Biochemist: The target is a phage tail assembly chaperone: MNLNELRAAGGFIESALVRKEITWTRVPAGRKKAVSDTFQVFVRRNSFGAVERLFSAEGDQQSRNARYLAECIRLGETGEESLTYEQAYDLDPALGFLLLQAVGEVNRVEDAEKN

The starting design is an 87-residue minibinder: QTVLGRVEFDAGDSLSNARKFARLAAKFLLAEERGVLSPFISDDDFELVSEKEHPEDDDFNSATFVYRAKSGGLLVVRARYLKEDDQ

Predicted structure:
Amino acid sequence: MNLNELRAAGGFIESALVRKEITWTRVPAGRKKAVSDTFQVFVRRNSFGAVERLFSAEGDQQSRNARYLAECIRLGETGEESLTYEQAYDLDPALGFLLLQAVGEVNRVEDAEKN
Amino acid sequence: QTVLGRVEFDAGDSLSNARKFARLAAKFLLAEERGVLSPFISDDDFELVSEKEHPEDDDFNSATFVYRAKSGGLLVVRARYLKEDDQ
Repeated sequence: MNLNELRAAGGFIESALVRKEITWTRVPAGRKKAVSDTFQVFVRRNSFGAVERLFSAEGDQQSRNARYLAECIRLGETGEESLTYEQAYDLDPALGFLLLQAVGEVNRVEDAEKN
Repeated sequence: QTVLGRVEFDAGDSLSNARKFARLAAKFLLAEERGVLSPFISDDDFELVSEKEHPEDDDFNSATFVYRAKSGGLLVVRARYLKEDDQ
């Protein structure tokens, strides 16, 4: 095993974005019909050090889940865009829950409990 | 009985979606209470103890889901969804 082989195997975070499909269903204001959008997001894998940082004292003043989404969710055709903390905080709740589920699936926090 | 957290949201087009998102919302509420991330909450850490549907208006129902955390306390989720066709 060398560094290139390790990188190709997904050993480093900068090479480990994972594409996830999201289907978000909602009812627009003034409508009686749901709208569903299916789209791709990219999820950054948590590094060993990033996991420690997510439990820092700073999180006591912010939504840890919103901060987690801002750190892990990437948008754009190749995952080149990220959310700010404020954008993540302002997400539609159902969309936020879907994104948290996607981040959990990629990072395998509770492997035995997932689909 | 202490309520640890409460949330309301639109769950889209069905009770089935409301049930799905209610479990995710309960996990979110418990995570916020514990100061951890939602994926770190096990499905074994809480259980559904009540589900009650109620008409909201001409086009929508709502459902109230109450979960009990194993560590104690309640997580209250209210989700709104479109009424299903009766045909």

Where do they meet?

Structural biologist: The binder's first helix and first strand lie against target Pro93, Phe97 and Leu98. The end of that helix and the following loop reach the target's polar Ser63, Arg64 and Asn65, along with Phe55 and Tyr68. Every structure and effect here comes from computed predictions, not measurement. Each mutant is compared with the template, meaning the best design so far.

Biochemist: Binder Ser42 sits in a loop without a steady target contact. How does predicted affinity change with S42N?

Structural biologist: It holds steady, so the template stays. Asn42 only grazes target Glu110, and binder Glu32 loses its hydrogen bond to target Ser63 at no apparent cost.

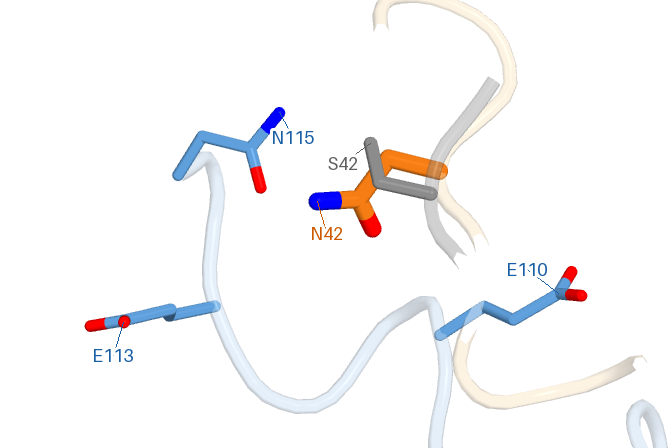
S42N beside target Glu110, Glu113 and Asn115, with the old side chain gray, the new one orange and target residues blue. Here and below, any dashes link polar atoms that lie close in one sampled model; the text counts only contacts that most of the models share.

Biochemist: The binder's helical Ala25 rests on target Phe97, and its loop Asp43 lies near the like-charged target Glu113. Does A25L+D43P do anything to binding?

Structural biologist: Yes, it weakens predicted binding, and no reliable pose emerges. Leucine may crowd Phe97, or proline may distort the loop; the pair doesn't separate them.

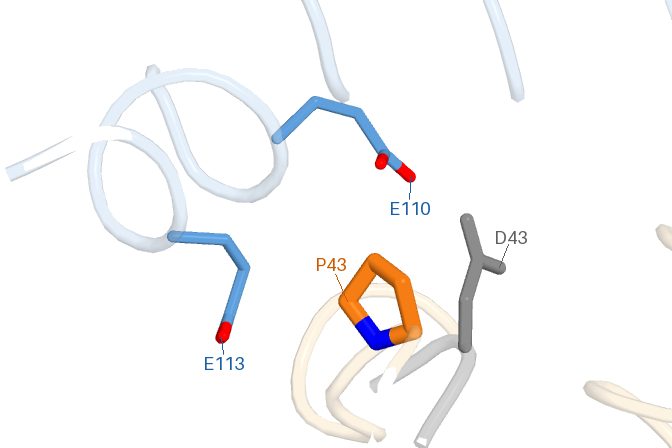
D43P beside target Glu110 and Glu113.

Biochemist: Binder Lys20, in the helix, brushes target Leu98, while Ser42 has no steady partner. Is K20T+S42H likely to make the binder stickier?

Structural biologist: No, predicted binding is unchanged. Thr20 has no lasting contact and His42 skims target Glu110, so both seem peripheral. Binder Phe40 picks up target Val51 without evident benefit.

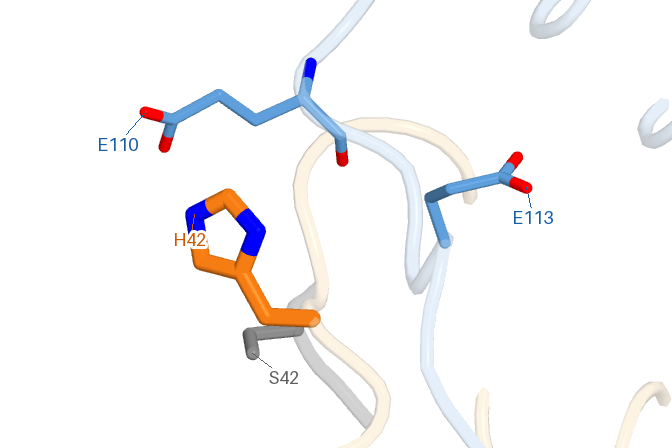
S42H beside target Glu110 and Glu113.

Biochemist: The binder's helical Glu32 hydrogen-bonds to target Ser63 and Asn65, and Asp43 neighbours target Glu113. Is E32N+D43N predicted to strengthen or weaken binding?

Structural biologist: Neither; it stays about the same. The shorter Asn32 loses those bonds, while Asn43 sheds the charge and touches target Ala112. A loss and a gain may cancel, or both may be minor.

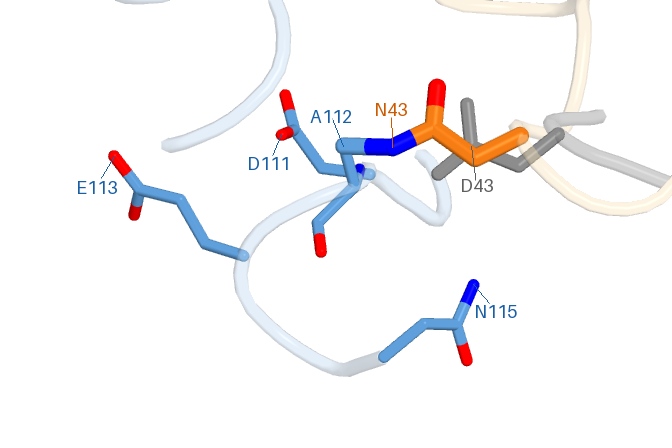
D43N beside target Asp111, Ala112, Glu113 and Asn115.

Biochemist: Binder Leu82, on the fourth strand, lies against target Val27, Lys32 and Lys33. Is L82Q beneficial, detrimental or neutral?

Structural biologist: Neutral, as modelled. Gln82 keeps the Lys33 contact and hydrogen-bonds to the backbone of target Lys32 and Ala34, plausibly replacing lost packing with polar contacts.

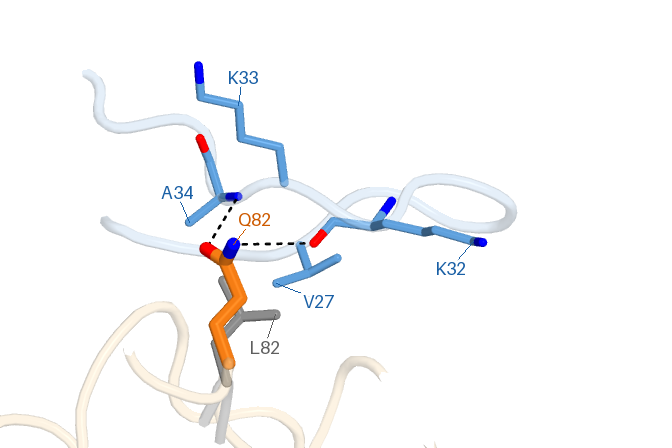
L82Q beside target Val27, Lys32, Lys33 and Ala34.

Biochemist: In the binder's loops, Gly12 grazes target Thr25, Arg26 and Val27, and Phe40 meets target Phe55 and Val109. Is G12L+F40N deleterious?

Structural biologist: No, it is predicted to be neutral, so the starting design remains the template. Asn40 loses the ring's contacts, and Leu12 only brushes target Val27 and Ala94. A new backbone hydrogen bond between binder Ala11 and target Val27 might compensate.

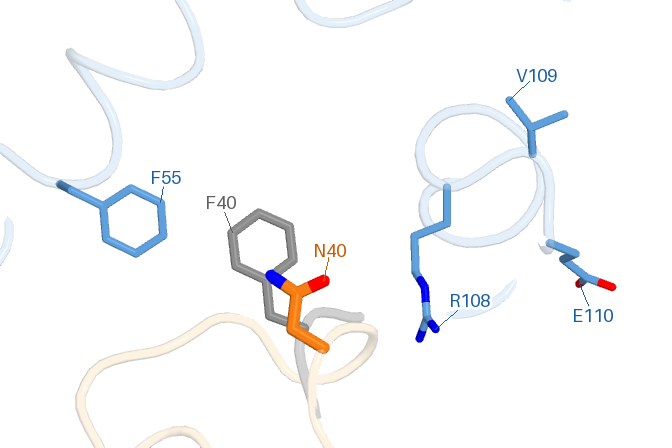
F40N beside target Phe55, Arg108, Val109 and Glu110.

Biochemist: The binder's helical Phe28 touches target Asn65 and Phe97, and its loop Ser38 hydrogen-bonds to Asn65 through side chain and backbone. What happens to predicted affinity with F28Y+S38Y?

Structural biologist: It rises, and this mutant becomes the template. Tyr28 keeps the same partners. Tyr38 retains the backbone bond and trades the side-chain bond for packing against target Leu100. That added hydrophobic contact may explain the gain, though neither edit is isolated.

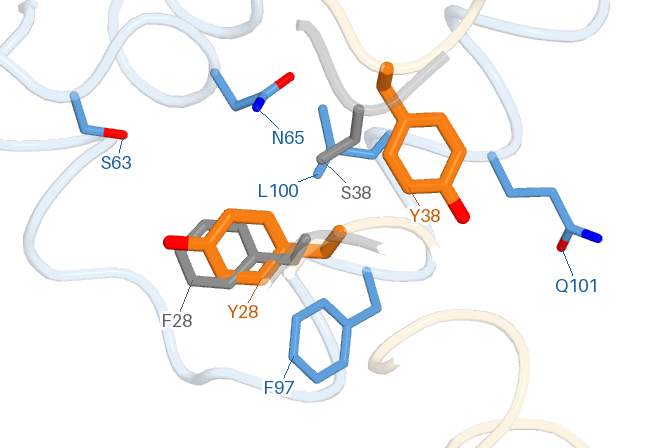
F28Y+S38Y beside target Ser63, Asn65, Phe97, Leu100 and Gln101.

Biochemist: Binder Glu32 bonds to target Ser63 and Asn65, and loop residue Leu37 nestles among target Leu54, Phe55, Arg64 and Tyr68. Does E32W+L37Q affect binding at all?

Structural biologist: Yes, predicted binding weakens, and the binder can't be placed with confidence. Glutamine probably suits that largely hydrophobic patch poorly, and tryptophan may be too bulky for the polar one.

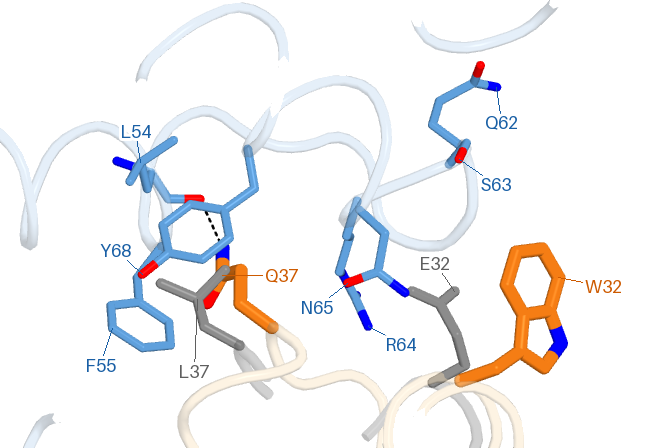
E32W+L37Q beside target Leu54, Phe55, Ser63, Arg64, Asn65 and Tyr68.

Biochemist: Binder Asp10, on the first strand, skims target Val27 and Ala94, while Ala25 faces target Phe97. Is D10L+A25D likely to be stickier?

Structural biologist: No, it is predicted to be far less sticky, with no dependable pose. Burying a carboxylate against an aromatic ring would be costly, so I suspect Asp25, but Leu10 could contribute.

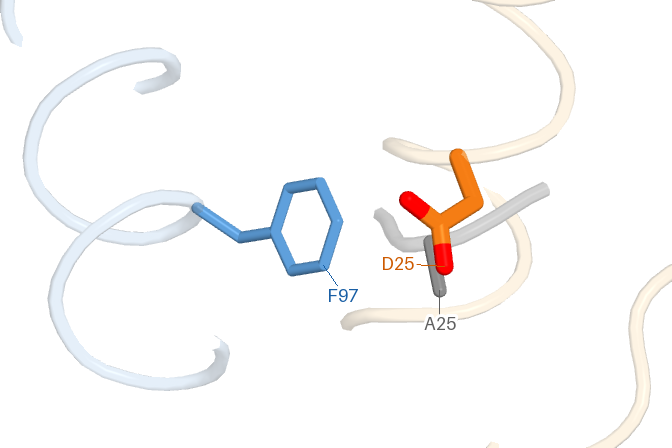
A25D beside target Phe97.

Biochemist: The binder's helical Phe21 rests against target Ala94 and Leu98. Should F21L strengthen or weaken binding?

Structural biologist: It is predicted to strengthen it greatly, and Leu21 joins the template. It has the same partners, but binder Val7 now reaches target Phe97, and binder Asp10 hydrogen-bonds to the backbone of target Val27. The smaller side chain may let the neighbouring strand settle closer.

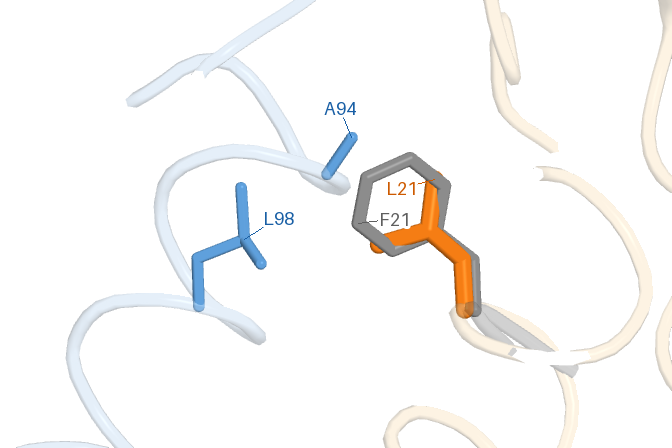
F21L beside target Ala94 and Leu98.

Biochemist: Binder Ala11, in a loop, lightly touches target Thr25, and Ala25 sits on target Phe97. Which label fits A11L+A25R: beneficial, detrimental or neutral?

Structural biologist: Strongly detrimental in the prediction. There is no trustworthy pose to inspect, but a long, charged arginine probably can't fit where alanine's methyl group meets Phe97. The share owed to Leu11 is unknown.

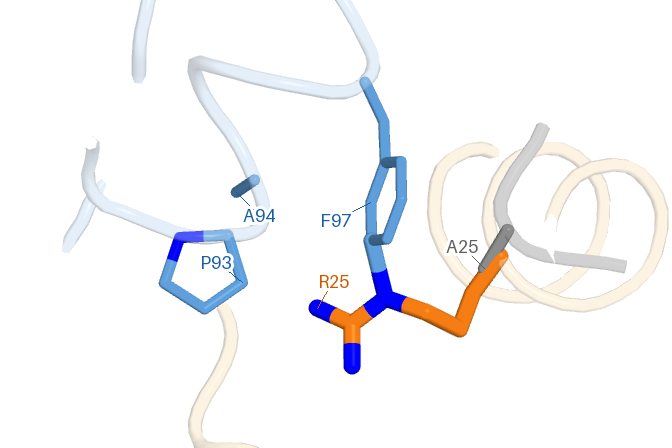
A25R beside target Pro93, Ala94 and Phe97.

Biochemist: On the binder's strands, Phe9 covers target Pro93 and Phe97, and Leu82 meets target Val27 and Lys32 through Ala34. Is F9K+L82E deleterious?

Structural biologist: Yes, predicted binding drops steeply and the pose becomes uncertain. Both edits put charge into packing positions. Lysine beside target Phe97 seems the likelier problem, although tolerating glutamine at binder position 82 doesn't guarantee tolerating glutamate.

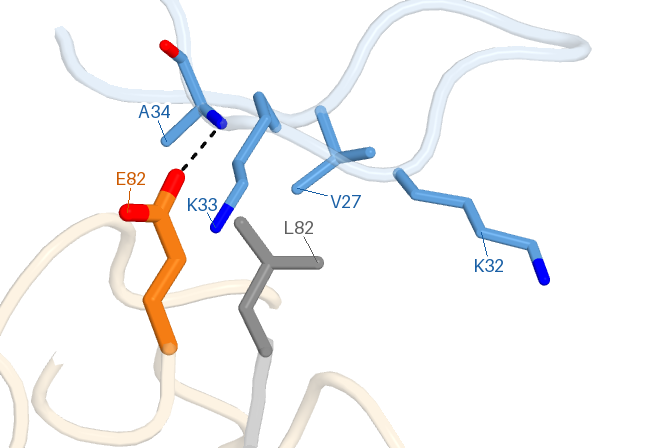
L82E beside target Val27, Lys32, Lys33 and Ala34.

Biochemist: Binder Ala25 contacts target Phe97, and loop residue Pro39 contacts target Tyr68 and Gly104. How does predicted affinity respond to A25E+P39Q?

Structural biologist: It falls sharply, leaving no convincing pose. Again a larger, charged residue replaces Ala25, which suggests crowding and buried charge. Losing proline might also loosen the loop.

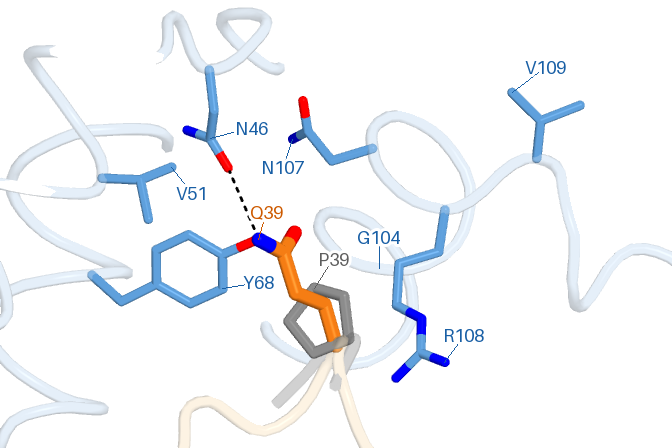
P39Q beside target Tyr68, Gly104, Asn107 and Arg108.

Biochemist: Binder Pro39 has those same partners, and Phe40 leans on target Phe55 and Val109. Does P39Y+F40V do anything to binding?

Structural biologist: Not really; it is computed to be neutral and isn't kept. Tyr39 lies against target Tyr68 and Arg108, and its backbone hydrogen-bonds to Arg108, while Val40 has no steady partner. Neither original side chain appears indispensable.

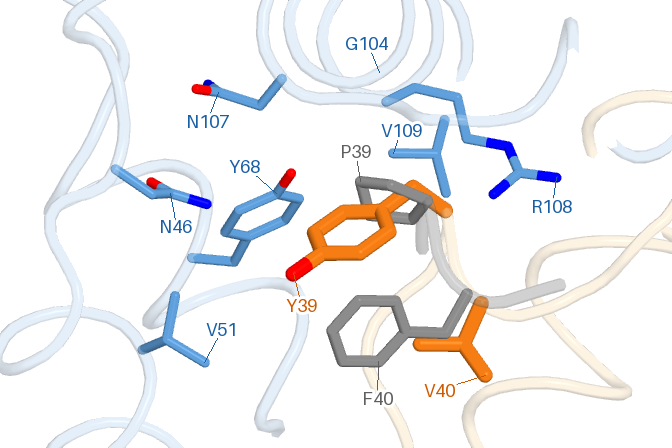
P39Y+F40V beside target Tyr68, Gly104, Arg108 and Val109.

Biochemist: Binder Tyr38 touches target Leu100 and bonds through its backbone to target Asn65. Is Y38I likely to make the binder stickier?

Structural biologist: No, binding is expected to be unchanged, and tyrosine stays. Ile38 preserves both interactions, suggesting that they don't require an aromatic ring.

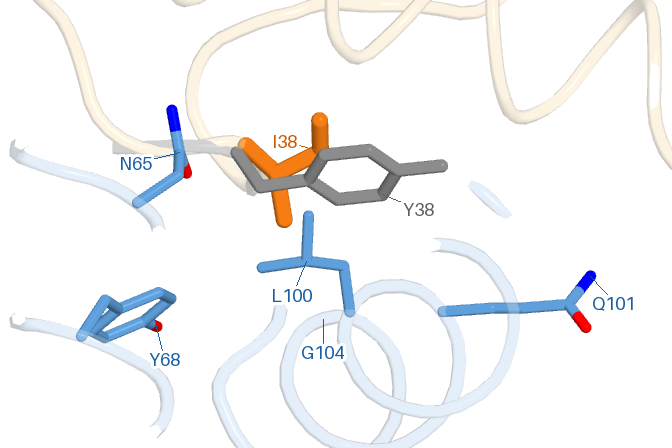
Y38I beside target Asn65, Tyr68, Leu100 and Gly104.

Biochemist: In the binder's helix, Tyr28 contacts target Asn65, Phe97 and Leu100, while Ala31 just reaches Asn65. Is Y28A+A31H predicted to strengthen or weaken binding?

Structural biologist: Predicted to strengthen it, and both edits enter the template. Ala28 still touches target Phe97, and its backbone hydrogen-bonds to Asn65. His31 fits against target Arg64, Asn65 and Tyr68 and also bonds to Asn65, while binder Glu32 gains a bond to the backbone of Arg64. Removing one ring may make room for the other, but their contributions can't be separated.

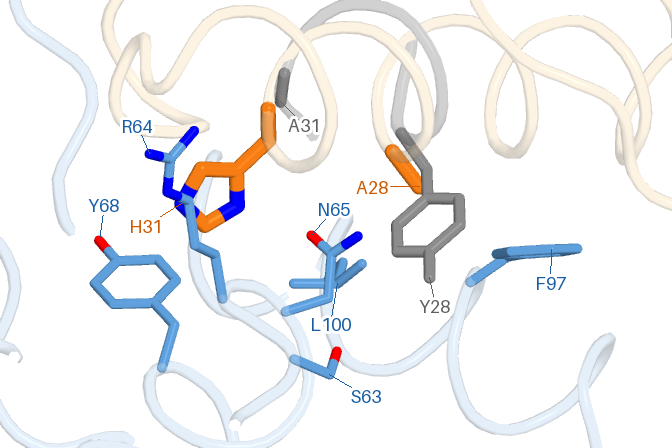
Y28A+A31H beside target Arg64, Asn65, Tyr68, Phe97 and Leu100.

Biochemist: Binder Phe9 covers target Pro93 and Phe97, and helical Arg34 grazes target Arg64. Would you label F9V+R34Q beneficial, detrimental or neutral?

Structural biologist: Neutral by prediction, so the template stands. Val9 keeps Phe97 but loses Pro93, and Gln34 remains marginal. Binder Asp10 gains contacts with target Arg26 and Val27, perhaps offsetting the smaller hydrophobic side chain.

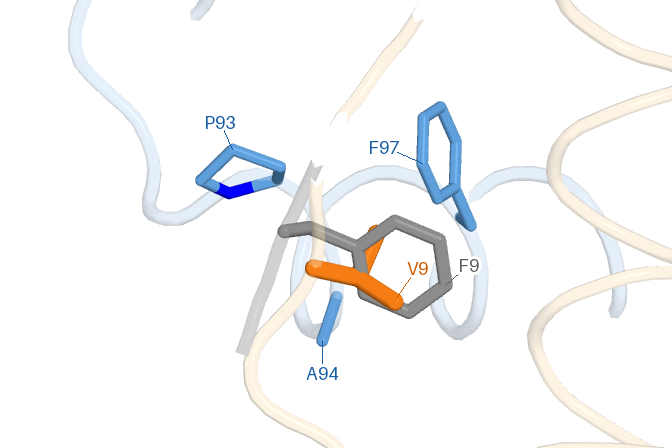
F9V beside target Pro93, Ala94 and Phe97.

Biochemist: Binder Leu21 meets target Ala94 and Leu98, and Tyr38 now lies against target Tyr68, Leu100 and Gly104. Is L21F+Y38L deleterious?

Structural biologist: Yes, severely so in the prediction. Phe21 keeps the same partners, but Leu38 loses Gly104. Binder Val7 also parts from target Phe97, and binder Pro39 from target Tyr68 and Gly104. Because F21L alone helps so much, its reversal is the likely main cause, though Leu38 may add to it.

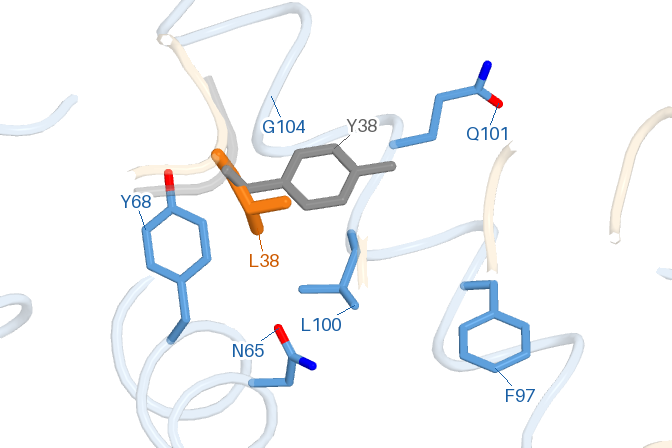
Y38L beside target Asn65, Tyr68, Leu100 and Gly104.

Biochemist: Which design ranks best overall?

Structural biologist: The one carrying F21L+F28A+A31H+S38Y relative to the start. It has far better predicted binding and a confidently modelled interface: QTVLGRVEFDAGDSLSNARKLARLAAKALLHEERGVLYPFISDDDFELVSEKEHPEDDDFNSATFVYRAKSGGLLVVRARYLKEDDQ

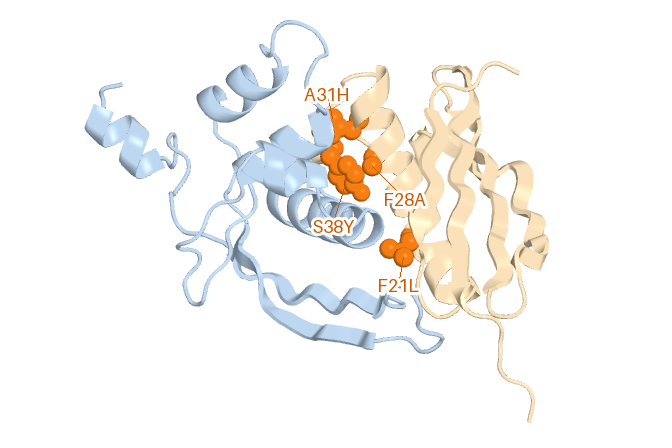
The final complex, with the target pale blue, the binder pale orange and side chains that differ from the start as orange spheres.

Biochemist: What does this target want from a binder?

Structural biologist: The predictions favor a compact hydrophobic face against target Phe97 and Leu98, built from binder Val7, Phe9, Leu21, Leu24, Ala25 and Ala28. Leucine over phenylalanine at position 21 is the clearest single preference. Around target Ser63, Arg64 and Asn65, they favor hydrogen-bonding side chains, binder His31 and Glu32, with the histidine accompanied by alanine at 28. In the binder's loop, they favor Leu37 against target Phe55 and Tyr68, and a sizeable side chain at 38 reaching target Leu100, either tyrosine or, in an earlier template, isoleucine.

They argue against bulk or charge at binder position 25, where every mutant fares worse, although each carries a second edit. Charging positions 9 and 82 together is also disfavored, as is pairing tryptophan at 32 with glutamine at 37. Binder positions 12, 20, 34, 40 and 42 look more forgiving, but none of the mutants that alter them improves predicted binding.